User: What chemical problem does this site on a Bacillota dUTPase pose?

Expert: A binder must cover a mostly helical surface and a neighbouring loop, where many acidic side chains surround a few nonpolar ones. Burying those charges without partners is costly. All structures here are computed, and every change in binding is a model's estimate, not a measurement.

User: The target is: MNLKNLFVMQEKLDEYIINQHNLQDKPLLPQKLLALQVEIAELANETRCFKYWSTKGPSSKDVILEEYVDCLHFILTIGLEKNYTDISLTIPDVSLQADITDKFTNLYIDVNDFIICPSKDHYQTLFEDFLLLGKYLNFTDEDIEKGYHKKNFINHQRQVIGY

The starting minibinder is: GIRRLRVHVQRVRAYPNPDGSVTLRAEDGSRTLDLPSAEDFRRLVLLGPLRYSAPATLDDGSPVLITSATLLREFPEEGYAEARIRFLRWED

Co-folded model of the target and the binder:
């Protein structure tokens, strides 16, 4: 995965949003972190992994990928705000099995660790565990990159067309 | 003074020892942890963070609690595994 390119694309979108809404030099980290927490919950909802009372299966791969990319958007913009863009991530091969609910819980632990102590190490851990979740959801790097490019383009169009 | 509980994340090489302990060496050279039981390491890797934690000791003798481990890669011919651990430490 080309992380440098993702940060460049996100930075251009962030600049557009900042200019559109007159947010120059305004700290937005609390808003971005709350938004990330919301998007993680929306992703979990589409997987339906925690719904032990239901027989309904998960949403389609494309719907889940869209929510996954929404999370990625906020992870990238958080990194840009902290200037944590020169990072090295190590993603393990997926194990024989994983409880997806446990992976979501661990991701919320990572978000909380970063909220309490917003260090580069905690940011990298959050990002690594997010990418690991993507492997457990059966997304390839290509899936994620194509989904992000599509969503980034749509987000730019919303800003250009207006409001 | 007031002591604080700090959360640390650390990339380590995990070396199983003949006595059944595991030495966890930070890849950046910053620290070493002694985990008395290889079974604890296996359970940290296999179980989610809400299910298992294990005591360990830093190289300065300080006690810590390891709350999760993510196995990154195994190097059985070299006798270690790469992992990322989350641990809690009381700090001044």
């Amino acid at each position: 995965m080309n992380l440098k390119n993702l940060f460049v694309m996100q930075e251009k979108l962030d600049e557009y949003i900042i200019n559109q809404h007159n947010l120059q030099d305004k700290p937005l980290l609390p808003q971005k972190l709350l938004a990330l927490q919301v998007e993680i919950a929306e992703l979990a909802n589409e997987t339906r992994c925690f719904k032990y009372w239901s027989t309904k299966g998960p949403s389609s791969k494309d719907v889940i990928l869209e929510e996954y990319v929404d999370c990625l958007h906020f992870i990238l913009t958080i990194g840009l705000e902290k200037n944590y863009t020169d990072i090295s991530l190590t993603i393990p091969d997926v194990s024989l099995q994983a409880d997806i609910t446990d992976k979501f819980t661990n991701l919320y632990i990572d978000v909380n660790d970063f909220i309490i102590c917003p260090s580069k190490d905690h940011y990298q851990t959050l990002f690594e565990d997010f990418l690991l979740l993507g492997k457990y959801l059966n997304f390839t790097d290509e899936d994620i990159e194509k989904g992000y490019h599509k969503k980034n383009f749509i987000n730019h169009q919303r800003q250009v067309i207006g409001y | 003074g007031i002591r604080r509980l700090r959360v640390h994340v650390q990339r380590v090489r995990a070396y199983p020892n003949p006595d059944g302990s595991v030495t966890l060496r930070a890849e950046d050279g910053s620290r070493t942890l002694d985990l008395p039981s290889a079974e604890d390491f296996r359970r940290l890797v296999l179980l989610g963070p809400l299910r298992y934690s294990a005591p360990a000791t830093l190289d300065d003798g300080s006690p810590v609690l390891i709350t999760s481990a993510t196995l990154l890669r195994e190097f059985p011919e070299e006798g270690y595994a790469e992992a990322r651990i989350r641990f809690l430490r009381w700090e001044d």

Each round alters the best design so far, the template. The first substitution is Leu72Phe, on binder strand 5, where leucine rests against target Pro92. Briefly: Leu72Phe and binding?

Expert: Improves it, by prediction, so this becomes the template. Phenylalanine touches both Thr90 and Pro92 of the target, and a backbone hydrogen bond forms with target Asp93. The broader ring probably covers this loop better.

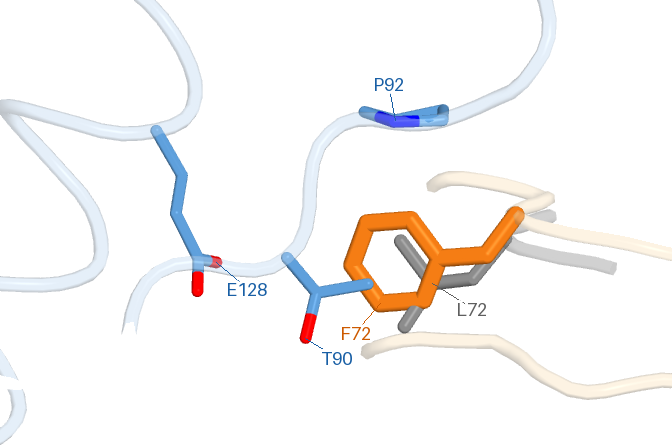
Leu72Phe near target Thr90, Pro92 and Glu128, with the old side chain gray, the new one orange and target residues blue. These views use one predicted model apiece and draw its polar contacts as dashes; the text goes by what most predictions agree on, which may be fewer bonds.

User: Binder Ser68, on the same strand, only grazes target Asn106. Is Ser68Arg a gain-of-affinity substitution?

Expert: Yes, predicted affinity improves, and it is carried forward. Arginine lies against Asn106, hydrogen-bonds to its side chain and backbone, and forms salt bridges with target Asp110 and Asp129. Its length and charge likely reach partners that serine cannot.

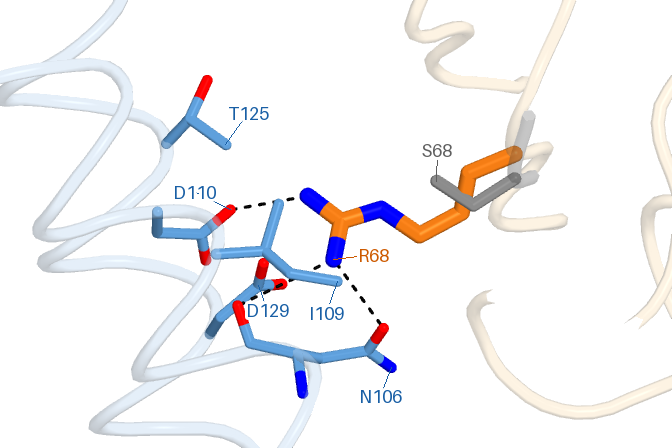
Ser68Arg with target Asn106, Ile109, Asp110, Thr125 and Asp129.

User: Binder Val9, on strand 1, contacts target Asp121 and His122, while Pro49, in a binder loop, sits against target Asp102, Thr105 and Asn106. Is the Val9Leu + Pro49Asn variant going to bind worse?

Expert: Yes, the prediction is worse. Leucine trades target Asp121 for Thr125. Asparagine hydrogen-bonds to Asn106 and touches target Ile109, but leaves Asp102 and Thr105. The lost packing may matter, though either substitution could be responsible.

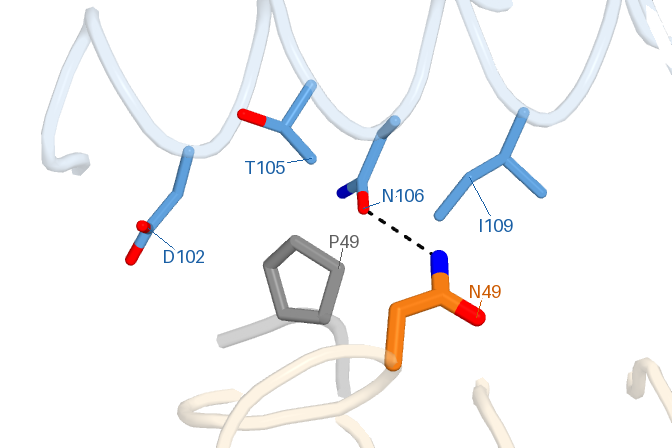
Pro49Asn with target Asp102, Thr105, Asn106 and Ile109.

User: Glu27, in a binder loop, has no lasting target contact. After Glu27Leu, how well does this binder bind?

Expert: Probably about as well as before, the model suggests. Leucine finds no partner either, and the template stays.

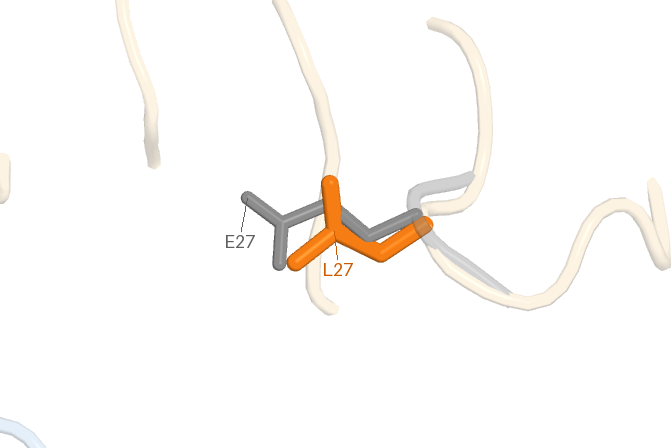
Glu27Leu, with no target residue close enough to draw.

User: Binder Arg6, on strand 1, also lacks a steady contact. Would you expect Arg6Val to help engage the target?

Expert: No, predicted engagement seems unaffected, so it is not kept. Valine makes no stable contact either, and this positive charge appears dispensable.

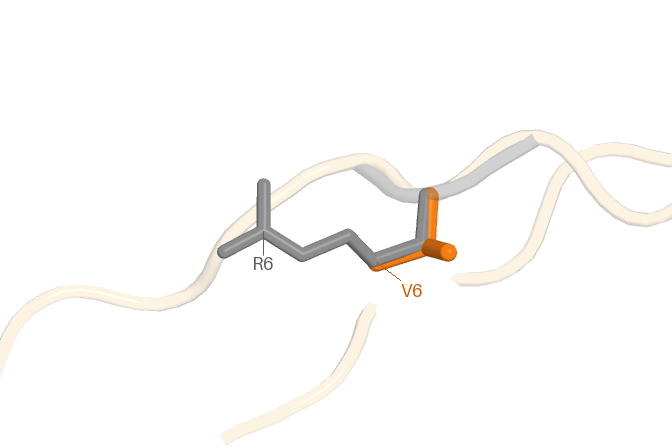
Arg6Val, with no target residue in drawing range.

User: Leu46, on the binder's first helix, brushes target Leu96. Briefly: Leu46Glu and binding?

Expert: No predicted effect, and the template stands. Glutamate loses that faint contact, which presumably contributes little.

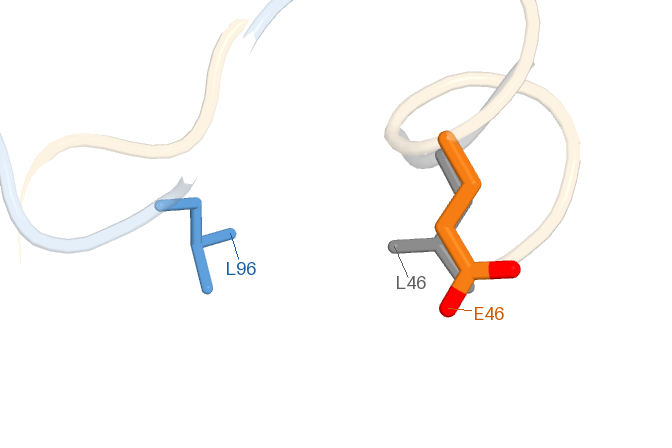
Leu46Glu beside target Leu96.

User: Binder loop residue Leu50 skims target Thr105 and Ile109, and binder Arg68 holds Asn106, Asp110 and Asp129. Is Leu50Ile + Arg68Tyr a gain-of-affinity pair?

Expert: No, it sharply reduces predicted affinity. Isoleucine settles against Thr105 and tyrosine against Asn106, but arginine's hydrogen bonds and salt bridges vanish. Binder Pro49 also loses target Asp102 and Thr105. The missing charge is a plausible cause, although neither substitution is isolated.

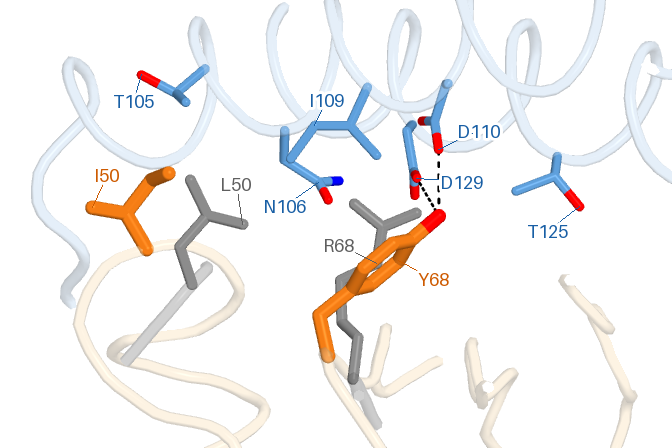
Arg68Tyr and Leu50Ile with target Thr105, Asn106, Ile109, Asp110, Thr125 and Asp129.

User: Binder Pro49 still lies on target Asp102, Thr105 and Asn106. Is the Pro49Lys variant going to bind worse?

Expert: Yes, far worse in the prediction. Lysine abandons all three and touches only target Ile109, forming no salt bridge despite the nearby acids. Proline's compact ring probably supplies a fit and loop shape that a flexible chain cannot.

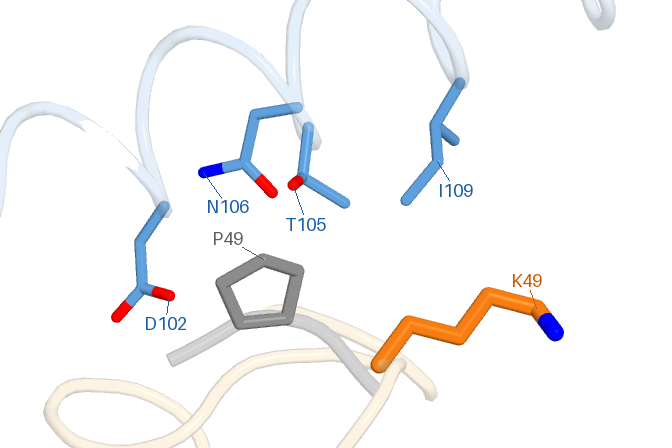
Pro49Lys with target Asp102, Thr105, Asn106 and Ile109.

User: On binder strand 5, Leu71 just reaches target Pro92, and Phe72 covers target Thr90 and Pro92. After Leu71Glu + Phe72Tyr, how well does it bind?

Expert: Probably much less well than before. The model cannot place the binder with confidence, so there are no reliable contacts to explain the drop.

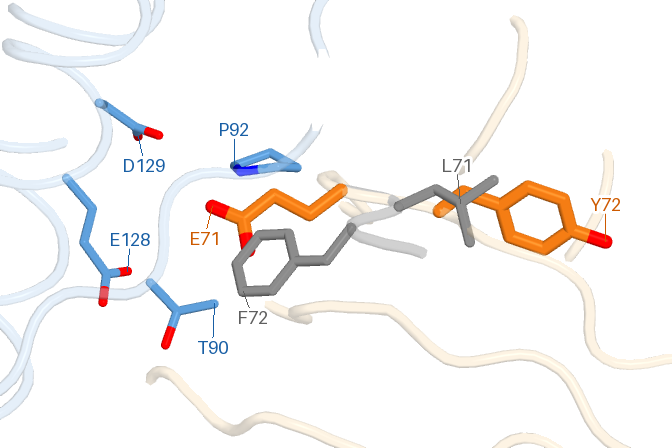
Leu71Glu and Phe72Tyr with target Thr90, Pro92, Glu128 and Asp129.

User: Binder Val9 rests on target Asp121 and His122. Would you expect Val9Pro to help engagement?

Expert: No, it should hinder engagement. Proline touches the same two residues, so contacts don't explain the result. It lacks a backbone NH and generally suits strands poorly, which may unsettle strand 1.

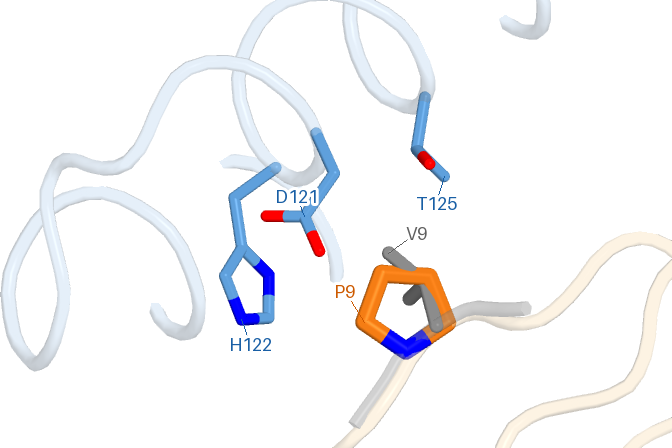
Val9Pro with target Asp121, His122 and Thr125.

User: Binder Pro49 meets target Asp102, Thr105 and Asn106, and binder Arg68 bonds to Asn106, Asp110 and Asp129. Briefly: Pro49Val + Arg68Met and binding?

Expert: Impairs it, by prediction. Both new side chains contact target Asn106 and Ile109, and valine adds a backbone hydrogen bond to Asn106. Binder Val45 and Arg51 also gain contacts. These apparently cannot replace arginine's salt bridges and proline's fit, though the two losses can't be weighed separately.

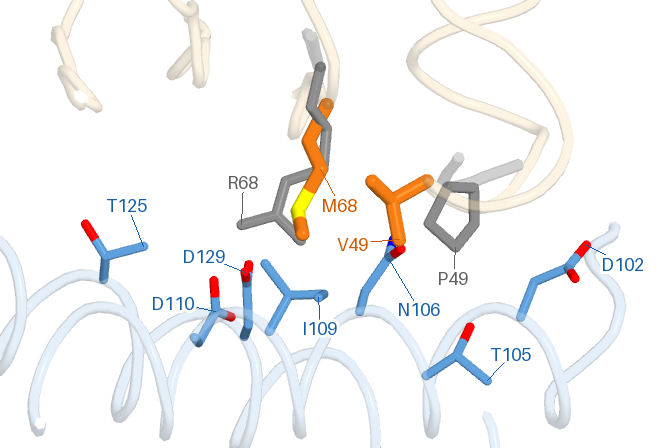
Arg68Met and Pro49Val with target Asp102, Thr105, Asn106, Ile109, Asp110, Thr125 and Asp129.

User: Binder Phe72 lies across target Thr90 and Pro92. Is Phe72Tyr alone a gain-of-affinity substitution?

Expert: No, predicted affinity is about unchanged, so phenylalanine stays. Tyrosine keeps Pro92 and hydrogen-bonds to target Glu128, but loses Thr90, while binder Arg73 loses its salt bridge to target Asp93. These may cancel. The result also implicates Leu71Glu in the earlier large drop, alone or in combination with tyrosine.

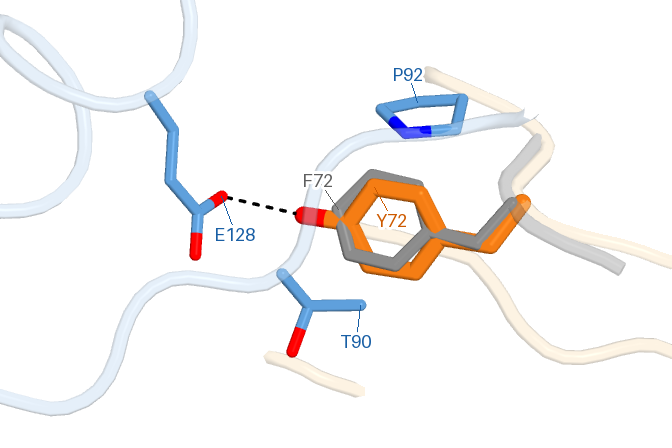
Phe72Tyr with target Thr90, Pro92 and Glu128.

User: Binder Arg11, on strand 1, touches and hydrogen-bonds to target Thr90, while binder Phe75, on strand 5, has no steady contact. Is the Arg11Lys + Phe75His variant going to bind worse?

Expert: No, it is predicted to bind better, and both enter the template. Lysine keeps the Thr90 hydrogen bond and adds a salt bridge to target Glu128, while histidine stays clear of the target. That bridge could explain the gain, but neither substitution is tested alone.

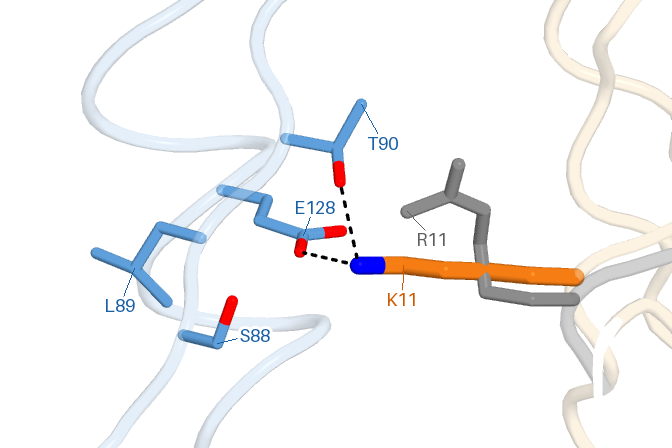
Arg11Lys with target Ser88, Leu89, Thr90 and Glu128.

User: On binder strand 5, Thr70 has no regular partner, and Arg73 pairs with target Asp93. After Thr70Tyr + Arg73Asn, how well does it bind?

Expert: Probably far less well, according to the model. Tyrosine hydrogen-bonds to target Lys103 and presses against it and Leu132, but asparagine hardly reaches Asp93. Binder Phe72 also loses its contact with target Thr90 and its backbone bond to Asp93. Added bulk, lost charge or both may loosen the hold on this loop.

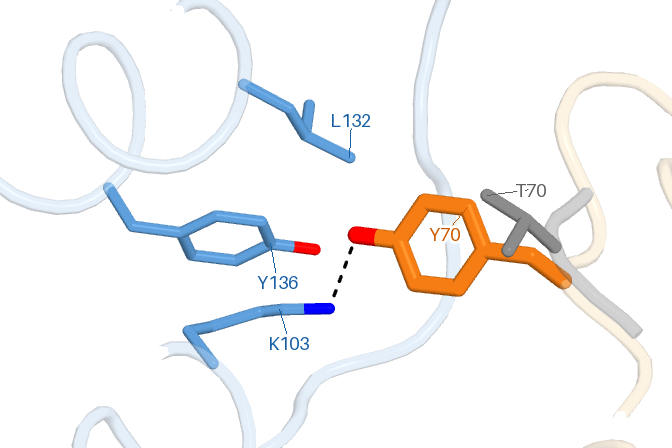
Thr70Tyr with target Lys103, Leu132 and Tyr136.

User: Binder Arg68 engages target Asn106, Asp110 and Asp129, and binder Phe72 engages target Thr90, Pro92 and the Asp93 backbone. Would you expect Arg68Glu + Phe72Leu to help?

Expert: No, it should hinder engagement greatly. Glutamate merely brushes Asn106 and is probably repelled by the two aspartates. Leucine keeps Thr90 and Pro92 but loses the backbone bond. Since the first round favors phenylalanine over leucine, both substitutions may contribute.

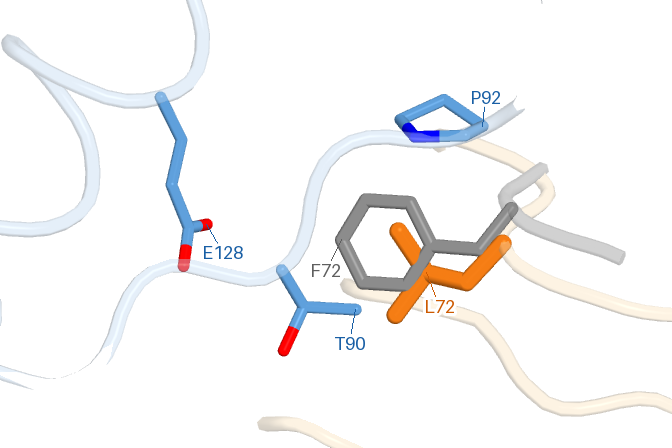
Phe72Leu with target Thr90, Pro92 and Glu128.

User: Binder Arg86, on strand 6, lies along target Ile109 and forms a salt bridge with target Asp113. Briefly: Arg86Val and binding?

Expert: Impairs it severely, in the prediction. Valine loses Ile109 and scarcely meets Asp113. It seems to lack both the reach to cover one and the charge to pair with the other.

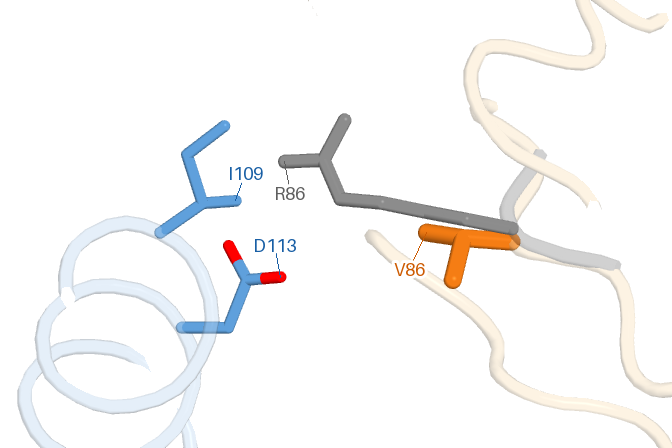
Arg86Val with target Ile109 and Asp113.

User: From that same binder Arg86, on target Ile109 and Asp113, is Arg86Gln a gain-of-affinity substitution?

Expert: No, it reduces predicted affinity, though less than valine does. Glutamine only skims target Asp110, Asp113 and Thr125, while binder Arg68 picks up Ile109 and a salt bridge to Asp113. That compensation may soften the loss, but a neutral amide seems a poor stand-in for arginine.

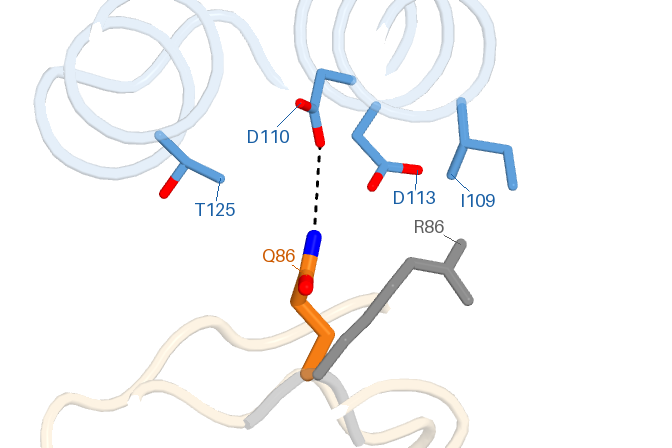
Arg86Gln with target Ile109, Asp110, Asp113 and Thr125.

User: Which design comes out best overall?

Expert: The template carrying Leu72Phe + Ser68Arg + Arg11Lys + Phe75His. It is predicted to bind far better than the starting design, with a confidently modelled interface.

Its sequence is: GIRRLRVHVQKVRAYPNPDGSVTLRAEDGSRTLDLPSAEDFRRLVLLGPLRYSAPATLDDGSPVLITRATLFREHPEEGYAEARIRFLRWED

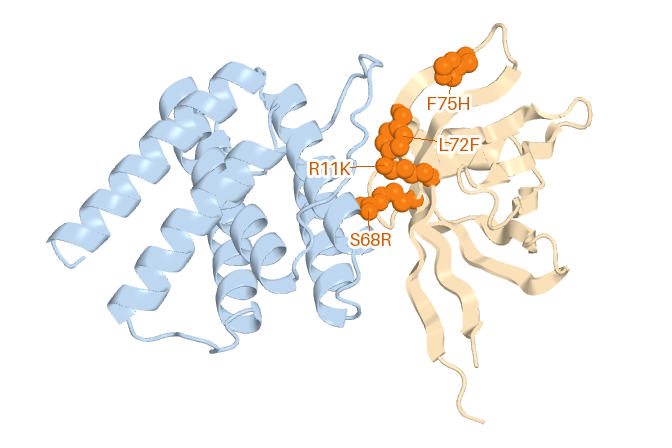
The whole final complex, with the target pale blue, the binder pale orange and side chains that differ from the start as orange spheres.

User: What does this target want from a binder?

Expert: The predictions favor long, positively charged side chains placed where they reach the target's acids. Binder Arg68 pairs with Asp110 and Asp129 while holding Asn106, Arg86 with Asp113 while covering Ile109, and Lys11 with Glu128. Binder Arg73 pairs with target Asp93, and Arg84 with target Glu128 and Asp129, though neither is tested alone.

They also favor close nonpolar fits: an aromatic ring at binder position 72 over target Pro92, proline at 49 against the target helix bearing Thr105, and valine at 9 beside target His122. Binder Val7 adds a backbone hydrogen bond to His122, and Leu50 touches target Ile109. The substitutions tried at binder positions 6, 27 and 46 make little difference.

The predictions disfavor removing the positive charge at binder position 86 or putting proline at 9. Every variant that replaces Arg68 or Pro49 also fares worse, as do those carrying Leu71Glu or Thr70Tyr + Arg73Asn. Positive charge seems to help only where it finds a partner, so avoid adding it at the expense of a good fit, as Pro49Lys does.